# Substitutions in a minibinder against a Halorussus bifunctional nuclease family protein

Target, a bifunctional nuclease family protein from Halorussus (possibly one domain of it): MNAEIDAVRVAMTDDGPVPVVVLAPDDADEEVLPIFIGFEEAVSIARGMEAEDIGRPLTHDLTLDLVEELGGRVTRVVVSSLEDNTYIADLHIDTPRGDTVVDARPSDSLALAARTNAPIEIETDVFESGRRDREEFDQLQDIREVAELGP

Starting binder: QNFYEYFEEEFERLAEEFGGEQAAAVAREFIEQFRRIPSDNPEDYREIFRIMRFMIRVVRSILRAMRARQ

Predicted starting complex, target first:
């Protein structure tokens, strides 16, 4: 199913605050797929959505520079499976001589999708396994507000 | 043990396996970015290492796809 990055927020968990990227299917307004990630990854995704580069996450920008240098193009990202409570993404790249797919963390793949506006998809069974009510996340603080305030 | 030696070797391996001026340019750009990351925090090196492995996997995948057509 087609989806978009709805927001990158900070959730309170039993182990303290944890960033979460919220994927919203294009066809459903009340349910989302939350993917819990690290702080640096969350900042990188949020900055990719704003088309800004800040600090250390230059590595995702460099990765795209390398892809382009080799004649490649990121064509889509698919959140393709959930294994042992860990989401896996497929990063699809066209090259001059054929397509390739890289298994990657959703955080890295979504950071590239945010920068390229590449389509984001979620496998239907993955969404059904991890979907949550949007209301659980809509009131959470956006990561960009936390990053600007800290330390 | 030597963080930069590990990545230099991986780049040399990619450049030799796939050849060409683009691979050499990629390796140089990659090394320059790592040399610019000053850090007193050991945890920063762990995150950099993880992201570098991601970049290498992406580059290797593209190069393999391009070579398989030869």
């Amino acid at each position: 199913m087609n989806a978009e990055i709805d927001a990158v927020r900070v959730a309170m968990t039993d182990d303290g605050p944890v960033p979460v990227v919220v994927l919203a299917p294009d066809d459903a307004d009340e349910e989302v797929l939350p993917i819990f990630i690290g702080f640096e990854e969350a900042v990188s995704i949020a900055r990719g959505m704003e088309a800004e580069d800040i600090g250390r996450p230059l590595t995702h920008d460099l990765t795209l520079d390398l892809v382009e240098e080799l004649g490649g193009r990121v064509t889509r990202v698919v959140v393709s499976s959930l294994e042992d409570n860990t989401y896996i993404a497929d990063l699809h790249i066209d090259t001059p001589r054929g397509d390739t797919v890289v298994d990657a963390r959703p955080s890295d793949s979504l950071a590239l999708a945010a920068r390229t506006n590449a389509p984001i998809e979620i496998e239907t069974d993955v969404f059904e396994s991890g979907r949550r009510d949007r209301e659980e996340f809509d009131q959470l603080q956006d990561i960009r507000e936390v990053a600007e305030l800290g330390p | 043990q030597n963080f930069y030696e590990y990545f230099e070797e991986e780049f040399e391996r990619l450049a030799e396996e796939f050849g060409g001026e683009q691979a050499a340019a990629v390796a140089r750009e990659f090394i320059e970015q790592f040399r610019r990351i000053p850090s007193d925090n050991p945890e920063d090196y762990r995150e950099i290492f993880r992201i570098m492995r991601f970049m290498i996997r992406v580059v290797r995948s593209i190069l393999r796809a391009m070579r398989a057509r030869q």

None of these binders was made or tested, and all structures and outcomes were computed.

## E47T

The predicted effect of E47T on affinity was beneficial. Glu47, in the binder's third helix, had sat near the target's Glu41, whereas threonine rested against target Glu40, and binder Ile51 gained contact with target His60. Removing a repulsion between negative charges probably helped. This mutant became the best design so far.

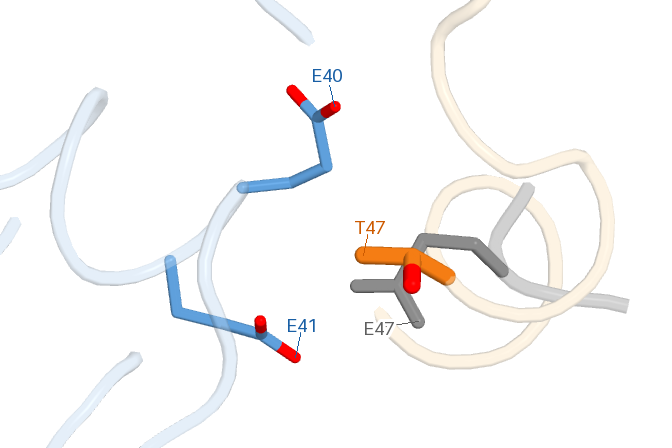
E47T beside target Glu40 and Glu41, with the old side chain in gray, the new one in orange and target residues in blue. Throughout, dashed lines are the polar contacts of just the one model drawn; a bond that most other predictions lack is treated as absent in the text.

## F30Y

The binding outlook for F30Y was computed to be neutral. In the second helix, phenylalanine had touched target Leu66; tyrosine met target Leu62 and Asp65, hydrogen-bonding to the latter. The bond may only have repaid the cost of removing water from the hydroxyl. The substitution was set aside.

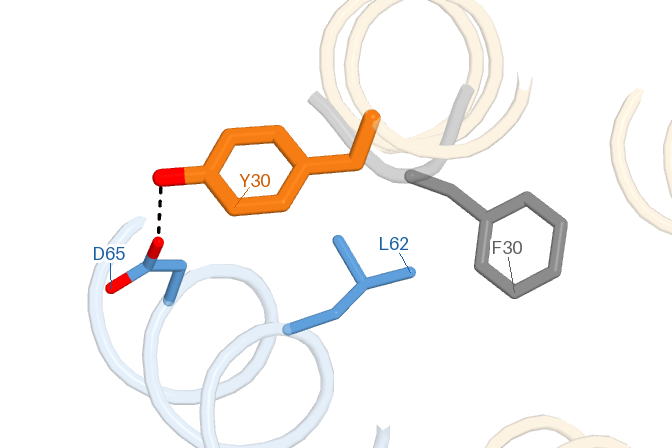
F30Y near target Leu62 and Asp65, with the old binder laid onto the new pose.

## F30Y, D44S and R50Q

Under F30Y, D44S and R50Q, the interface was predicted to strengthen. Binder Tyr30 again bonded to target Asp65. In the binder's loop, Ser44 hydrogen-bonded to target Glu40, which aspartate had only grazed, and binder Thr47 bonded to it too. R50Q gave up salt bridges to target Glu41 and Asp108 but removed a like charge beside target Arg105.

Since F30Y alone had been neutral, the gain probably required one or both of the other substitutions. All three were carried forward.

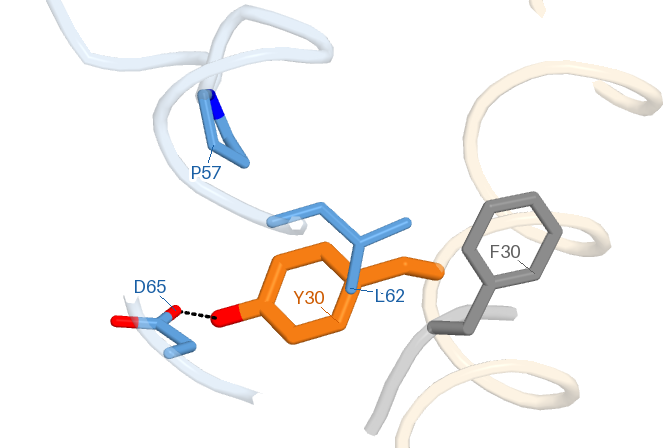
F30Y near target Pro57, Leu62 and Asp65, with the old binder laid onto the new pose.

## E43L, I51M and R69E

The modelled effect of E43L, I51M and R69E on affinity was severely detrimental. No reliable complex emerged, leaving only the old contacts as clues. Binder Glu43 had hydrogen-bonded to target Thr59, which a leucine side chain cannot do. Binder Ile51 had lain against target Thr59 and His60, and binder Arg69 against target Arg97. Blame could not be apportioned, and the mutant was dropped.

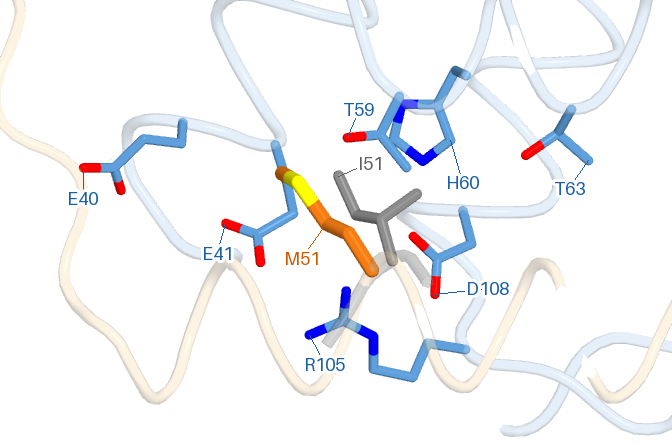
I51M amid target residues including Thr59, His60 and Thr63.

## I37L, P42M and R69Y

For the loop substitutions I37L, P42M and R69Y, the predicted binding outlook was neutral. Binder Leu37 lost isoleucine's contact with target Arg56, and binder Met42, like the proline, only skimmed the surface. Binder Tyr69 kept the contact with target Arg97. These hydrophobic replacements apparently found little new surface to bury, and none was kept.

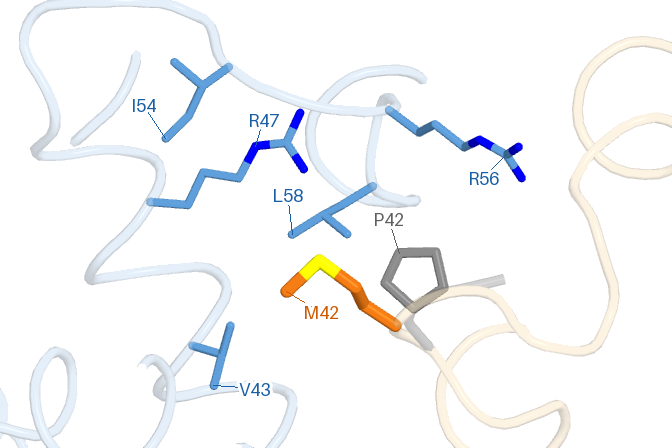
P42M with target residues including Arg47, Arg56 and Leu58.

## A23E, F34L and V58F

With A23E, F34L and V58F, the interface was expected to become far weaker, and the binder could not be placed with confidence. Its Ala23 had touched target Leu70, its Phe34 target Leu58 and Thr59, and its Val58 target Val102. A charge beside leucine, a lost aromatic ring or crowding at position 58 could each have hurt. The mutant was discarded.

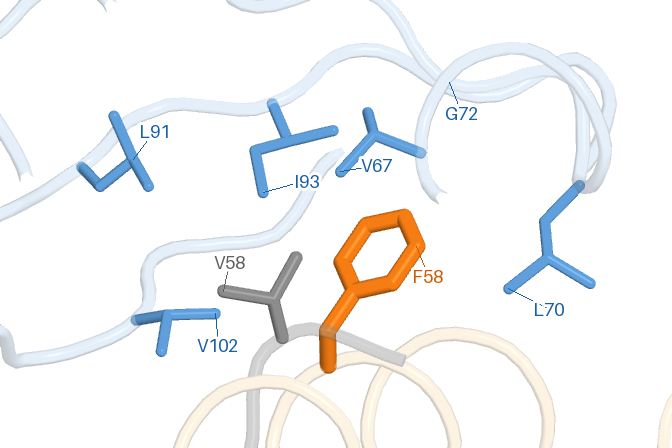
V58F among target residues including Val67, Leu91, Ile93 and Val102.

## F11R, E43Q and R57W

The computed effect of F11R, E43Q and R57W on affinity was strongly detrimental, with no dependable bound structure. Phe11, in the binder's first helix, had contacted target Leu66, an unpromising neighbor for arginine. The other substitutions altered residues that had hydrogen-bonded to target Thr59 and the backbone of target Asp103. Any could have contributed, and none was retained.

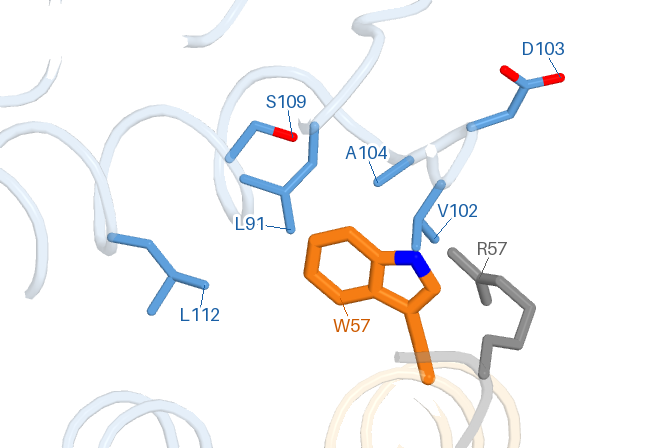
R57W laid onto the earlier design's pose, near target Val102, Asp103 and Ala104.

## P38F and E43S

The modelled binding outlook for P38F and E43S was negative. Binder loop position 38 had no lasting target contact before or after. Serine at 43 lost glutamate's hold on target Leu58 and Thr59, probably because it was too short, and binder Ser44 lost its backbone hydrogen bond to target Glu40. The best design so far stood.

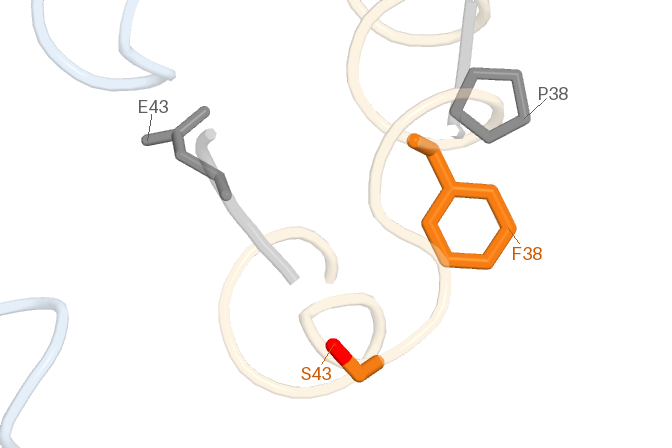
E43S and P38F, with the old binder laid onto the new pose and no target residue close enough to draw.

## F34G, V58L and I62F

Under F34G, V58L and I62F, the predicted interface became much weaker. Glycine abandoned binder Phe34's contacts with target Arg56, Leu58 and Thr59, and may have loosened the second helix. Binder Leu58 met target Val67 and Leu91 instead of Val102. Binder Phe62 left target Val67 and Ile93 for Gly71, Gly72 and Pro96, suggesting that the ring did not fit isoleucine's place. The effects could not be separated, and all three were rejected.

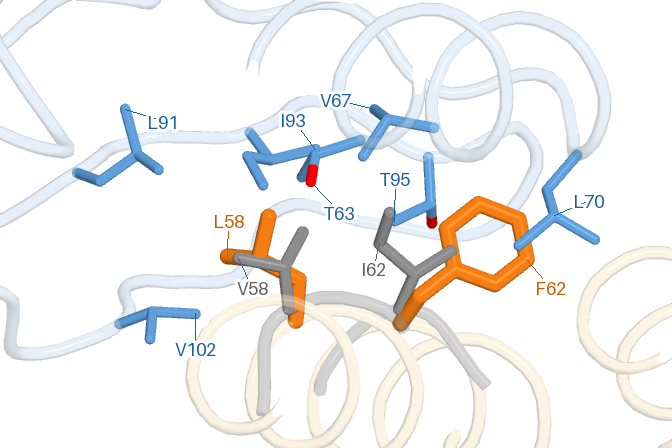
I62F and V58L with target residues including Val67, Leu70, Leu91 and Ile93.

## P38F and R57S

The expected effect of P38F and R57S on affinity was detrimental. Arg57, in the binder's third helix, had hydrogen-bonded to the backbone of target Asp103; serine merely brushed target Val102. Binder Phe38 found no steady partner, but losing a rigid proline might have altered the loop, where binder Asn41 and Glu43 lost contact with target Arg56 and Leu58, respectively. Neither substitution was kept.

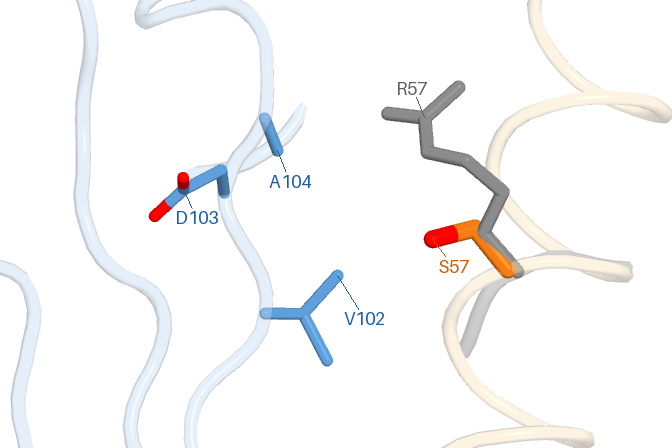
R57S beside target Val102, Asp103 and Ala104.

## I48L

For I48L, the computed binding outlook was negative. Leucine at this third-helix position settled against target Thr59, which isoleucine had scarcely reached. However, binder Glu43 lost its bond to that residue's backbone and its contact with target Leu58. The new packing seemed to disturb a more valuable interaction, so isoleucine stayed.

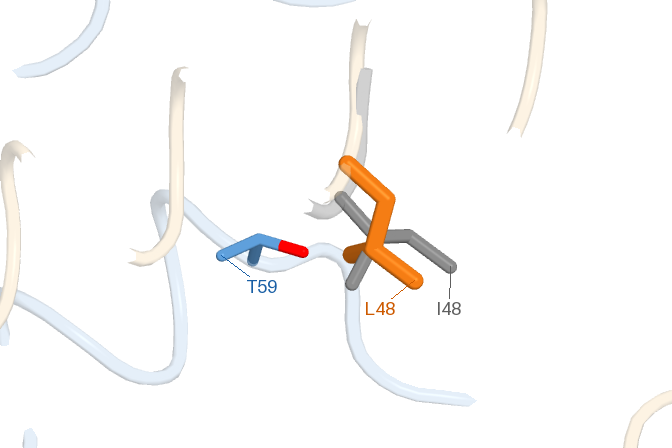
I48L beside target Thr59.

## Q1S and R57S

With Q1S and R57S, the interface was predicted to be neither stronger nor weaker. The binder's first residue had no stable target contact in either form, and position 57 again lost its bond to target Asp103. That bond therefore looked dispensable, pointing to P38F as the likelier liability in the earlier pairing with R57S. The best design so far was unchanged.

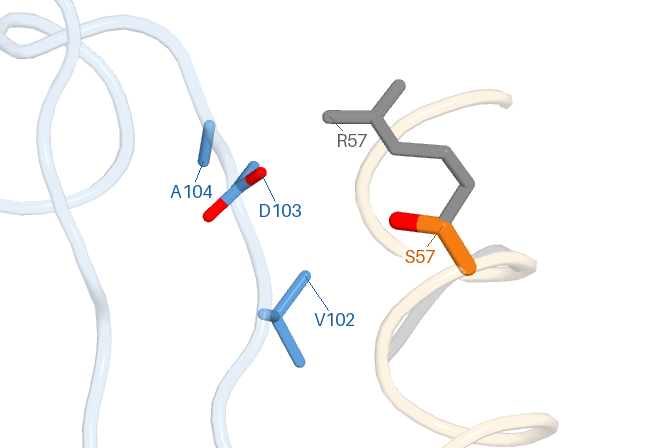
R57S with target Val102, Asp103 and Ala104.

## E43S, T47E and R57A

The predicted effect of E43S, T47E and R57A on affinity was detrimental. The binder's Ser43 lost the bonds to target Thr59, and its Ala57 the bond to target Asp103. Restored binder Glu47 hydrogen-bonded to the backbone of target Phe39 and Glu40, but brought negative charge beside target Glu40 and Glu41. Repulsion and lost bonds plausibly outweighed the gains, and the mutant was dropped.

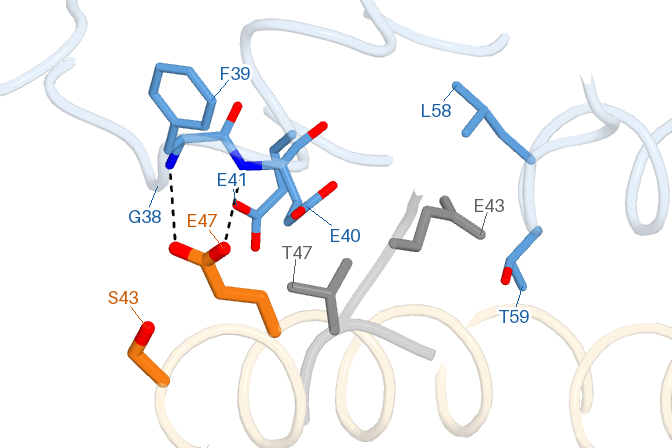
T47E and E43S with target residues including Glu40, Glu41, Leu58 and Thr59.

## V59L

The binding outlook for V59L was modelled as negative. Valine in the third helix had touched both Leu66 and Leu70 of the target. Leucine kept only Leu66, although binder Leu63 picked up the other. The compact, beta-branched valine apparently fitted this hydrophobic surface better, and it was retained.

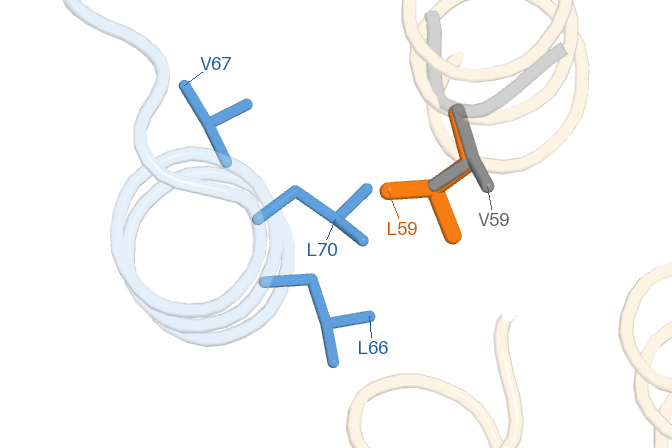
V59L beside target Leu66, Val67 and Leu70.

## E43S

Under E43S alone, the computed interface became weaker. The contacts with target Leu58 and Thr59 disappeared, and binder Ser44 and Thr47 both lost hydrogen bonding to target Glu40. Binder Glu43 thus seemed to position its neighbors as well as grip the target, which could account for the earlier losses involving E43S. Glutamate stayed.

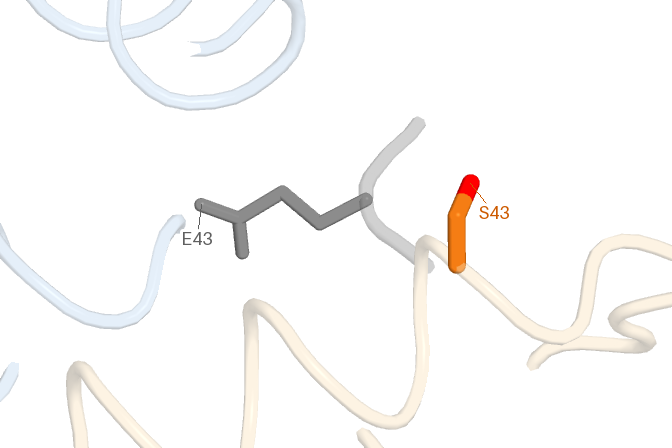
E43S, with the old binder laid onto the new pose and no target residue near enough to show.

## I37H and R69N

The modelled effect of I37H and R69N on affinity was beneficial. Binder His37 gave up isoleucine's contact with target Arg56, which now met binder Asp40 in place of Asn41. Binder Asn69 still touched target Arg97. Removing a positive charge there may have helped, but the contacts did not clearly explain the gain, and neither substitution was tried alone. Both were carried forward.

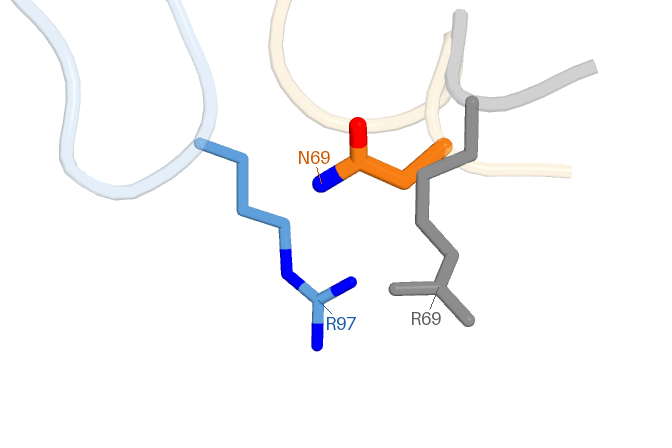
R69N beside target Arg97.

## E43S and R67K

For E43S and R67K, the predicted binding outlook was strongly negative. Binder Ser43 again let go of target Leu58 and Thr59, while binder Val26, Ala27 and Asp40 lost target Glu69, Leu66 and Arg56, respectively. Binder position 67 had no persistent contact with either side chain, so its part in the large loss remained unclear. The mutant was discarded.

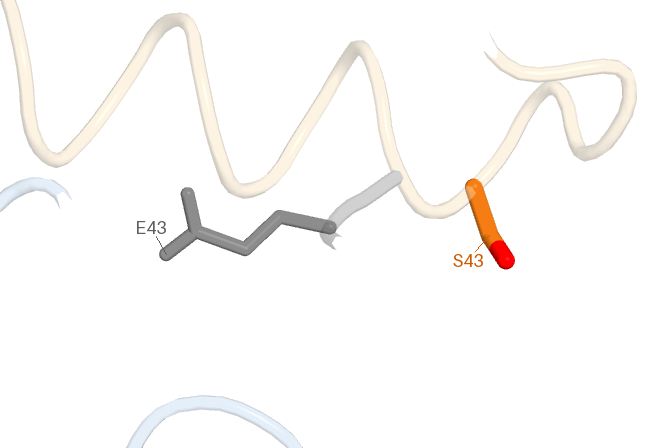
E43S, with the old binder superimposed on the new pose and no target residue within drawing range.

## The final design

The best design overall carried F30Y, I37H, D44S, E47T, R50Q and R69N. It was predicted to bind far better than the start, with a confidently modelled interface.

Final binder: QNFYEYFEEEFERLAEEFGGEQAAAVAREYIEQFRRHPSDNPESYRTIFQIMRFMIRVVRSILRAMRANQ

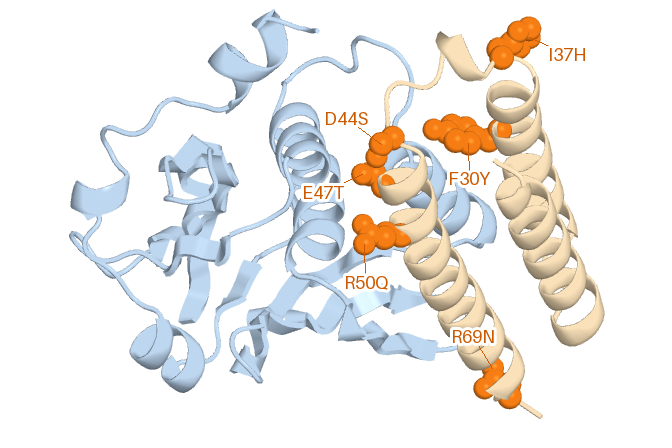
The final complex, with the target pale blue, the binder pale orange and side chains that differ from the start as orange spheres.

## What this target wants from a binder

The predictions favored a closely fitted hydrophobic face on the third helix. The binder's Ile51, Phe54, Met55, Val58, Val59 and Ile62 covered the target's helix from Thr59 to Leu70 and the neighboring strands. Leucine at 59 hurt by itself, and mutants that included larger residues at 58 or 62 fared badly. Binder Phe11 and Ala23 extended the nonpolar face, and mutants that charged them also did poorly, though alongside other substitutions. Binder Tyr30 ended against target Leu62, hydrogen-bonded to the backbone of target Pro57 and Leu58.

Beside this face, the predictions favored glutamate at binder position 43 to bond with target Thr59, and small, neutral hydroxyl side chains at 44 and 47 to bond with target Glu40. The best design also had uncharged residues at 50 and 69, while its Arg57 appeared replaceable. The clearest things to avoid were shortening binder Glu43 to serine, disturbing its hold from position 48, and placing an acid at 47 beside the target's Glu40 and Glu41.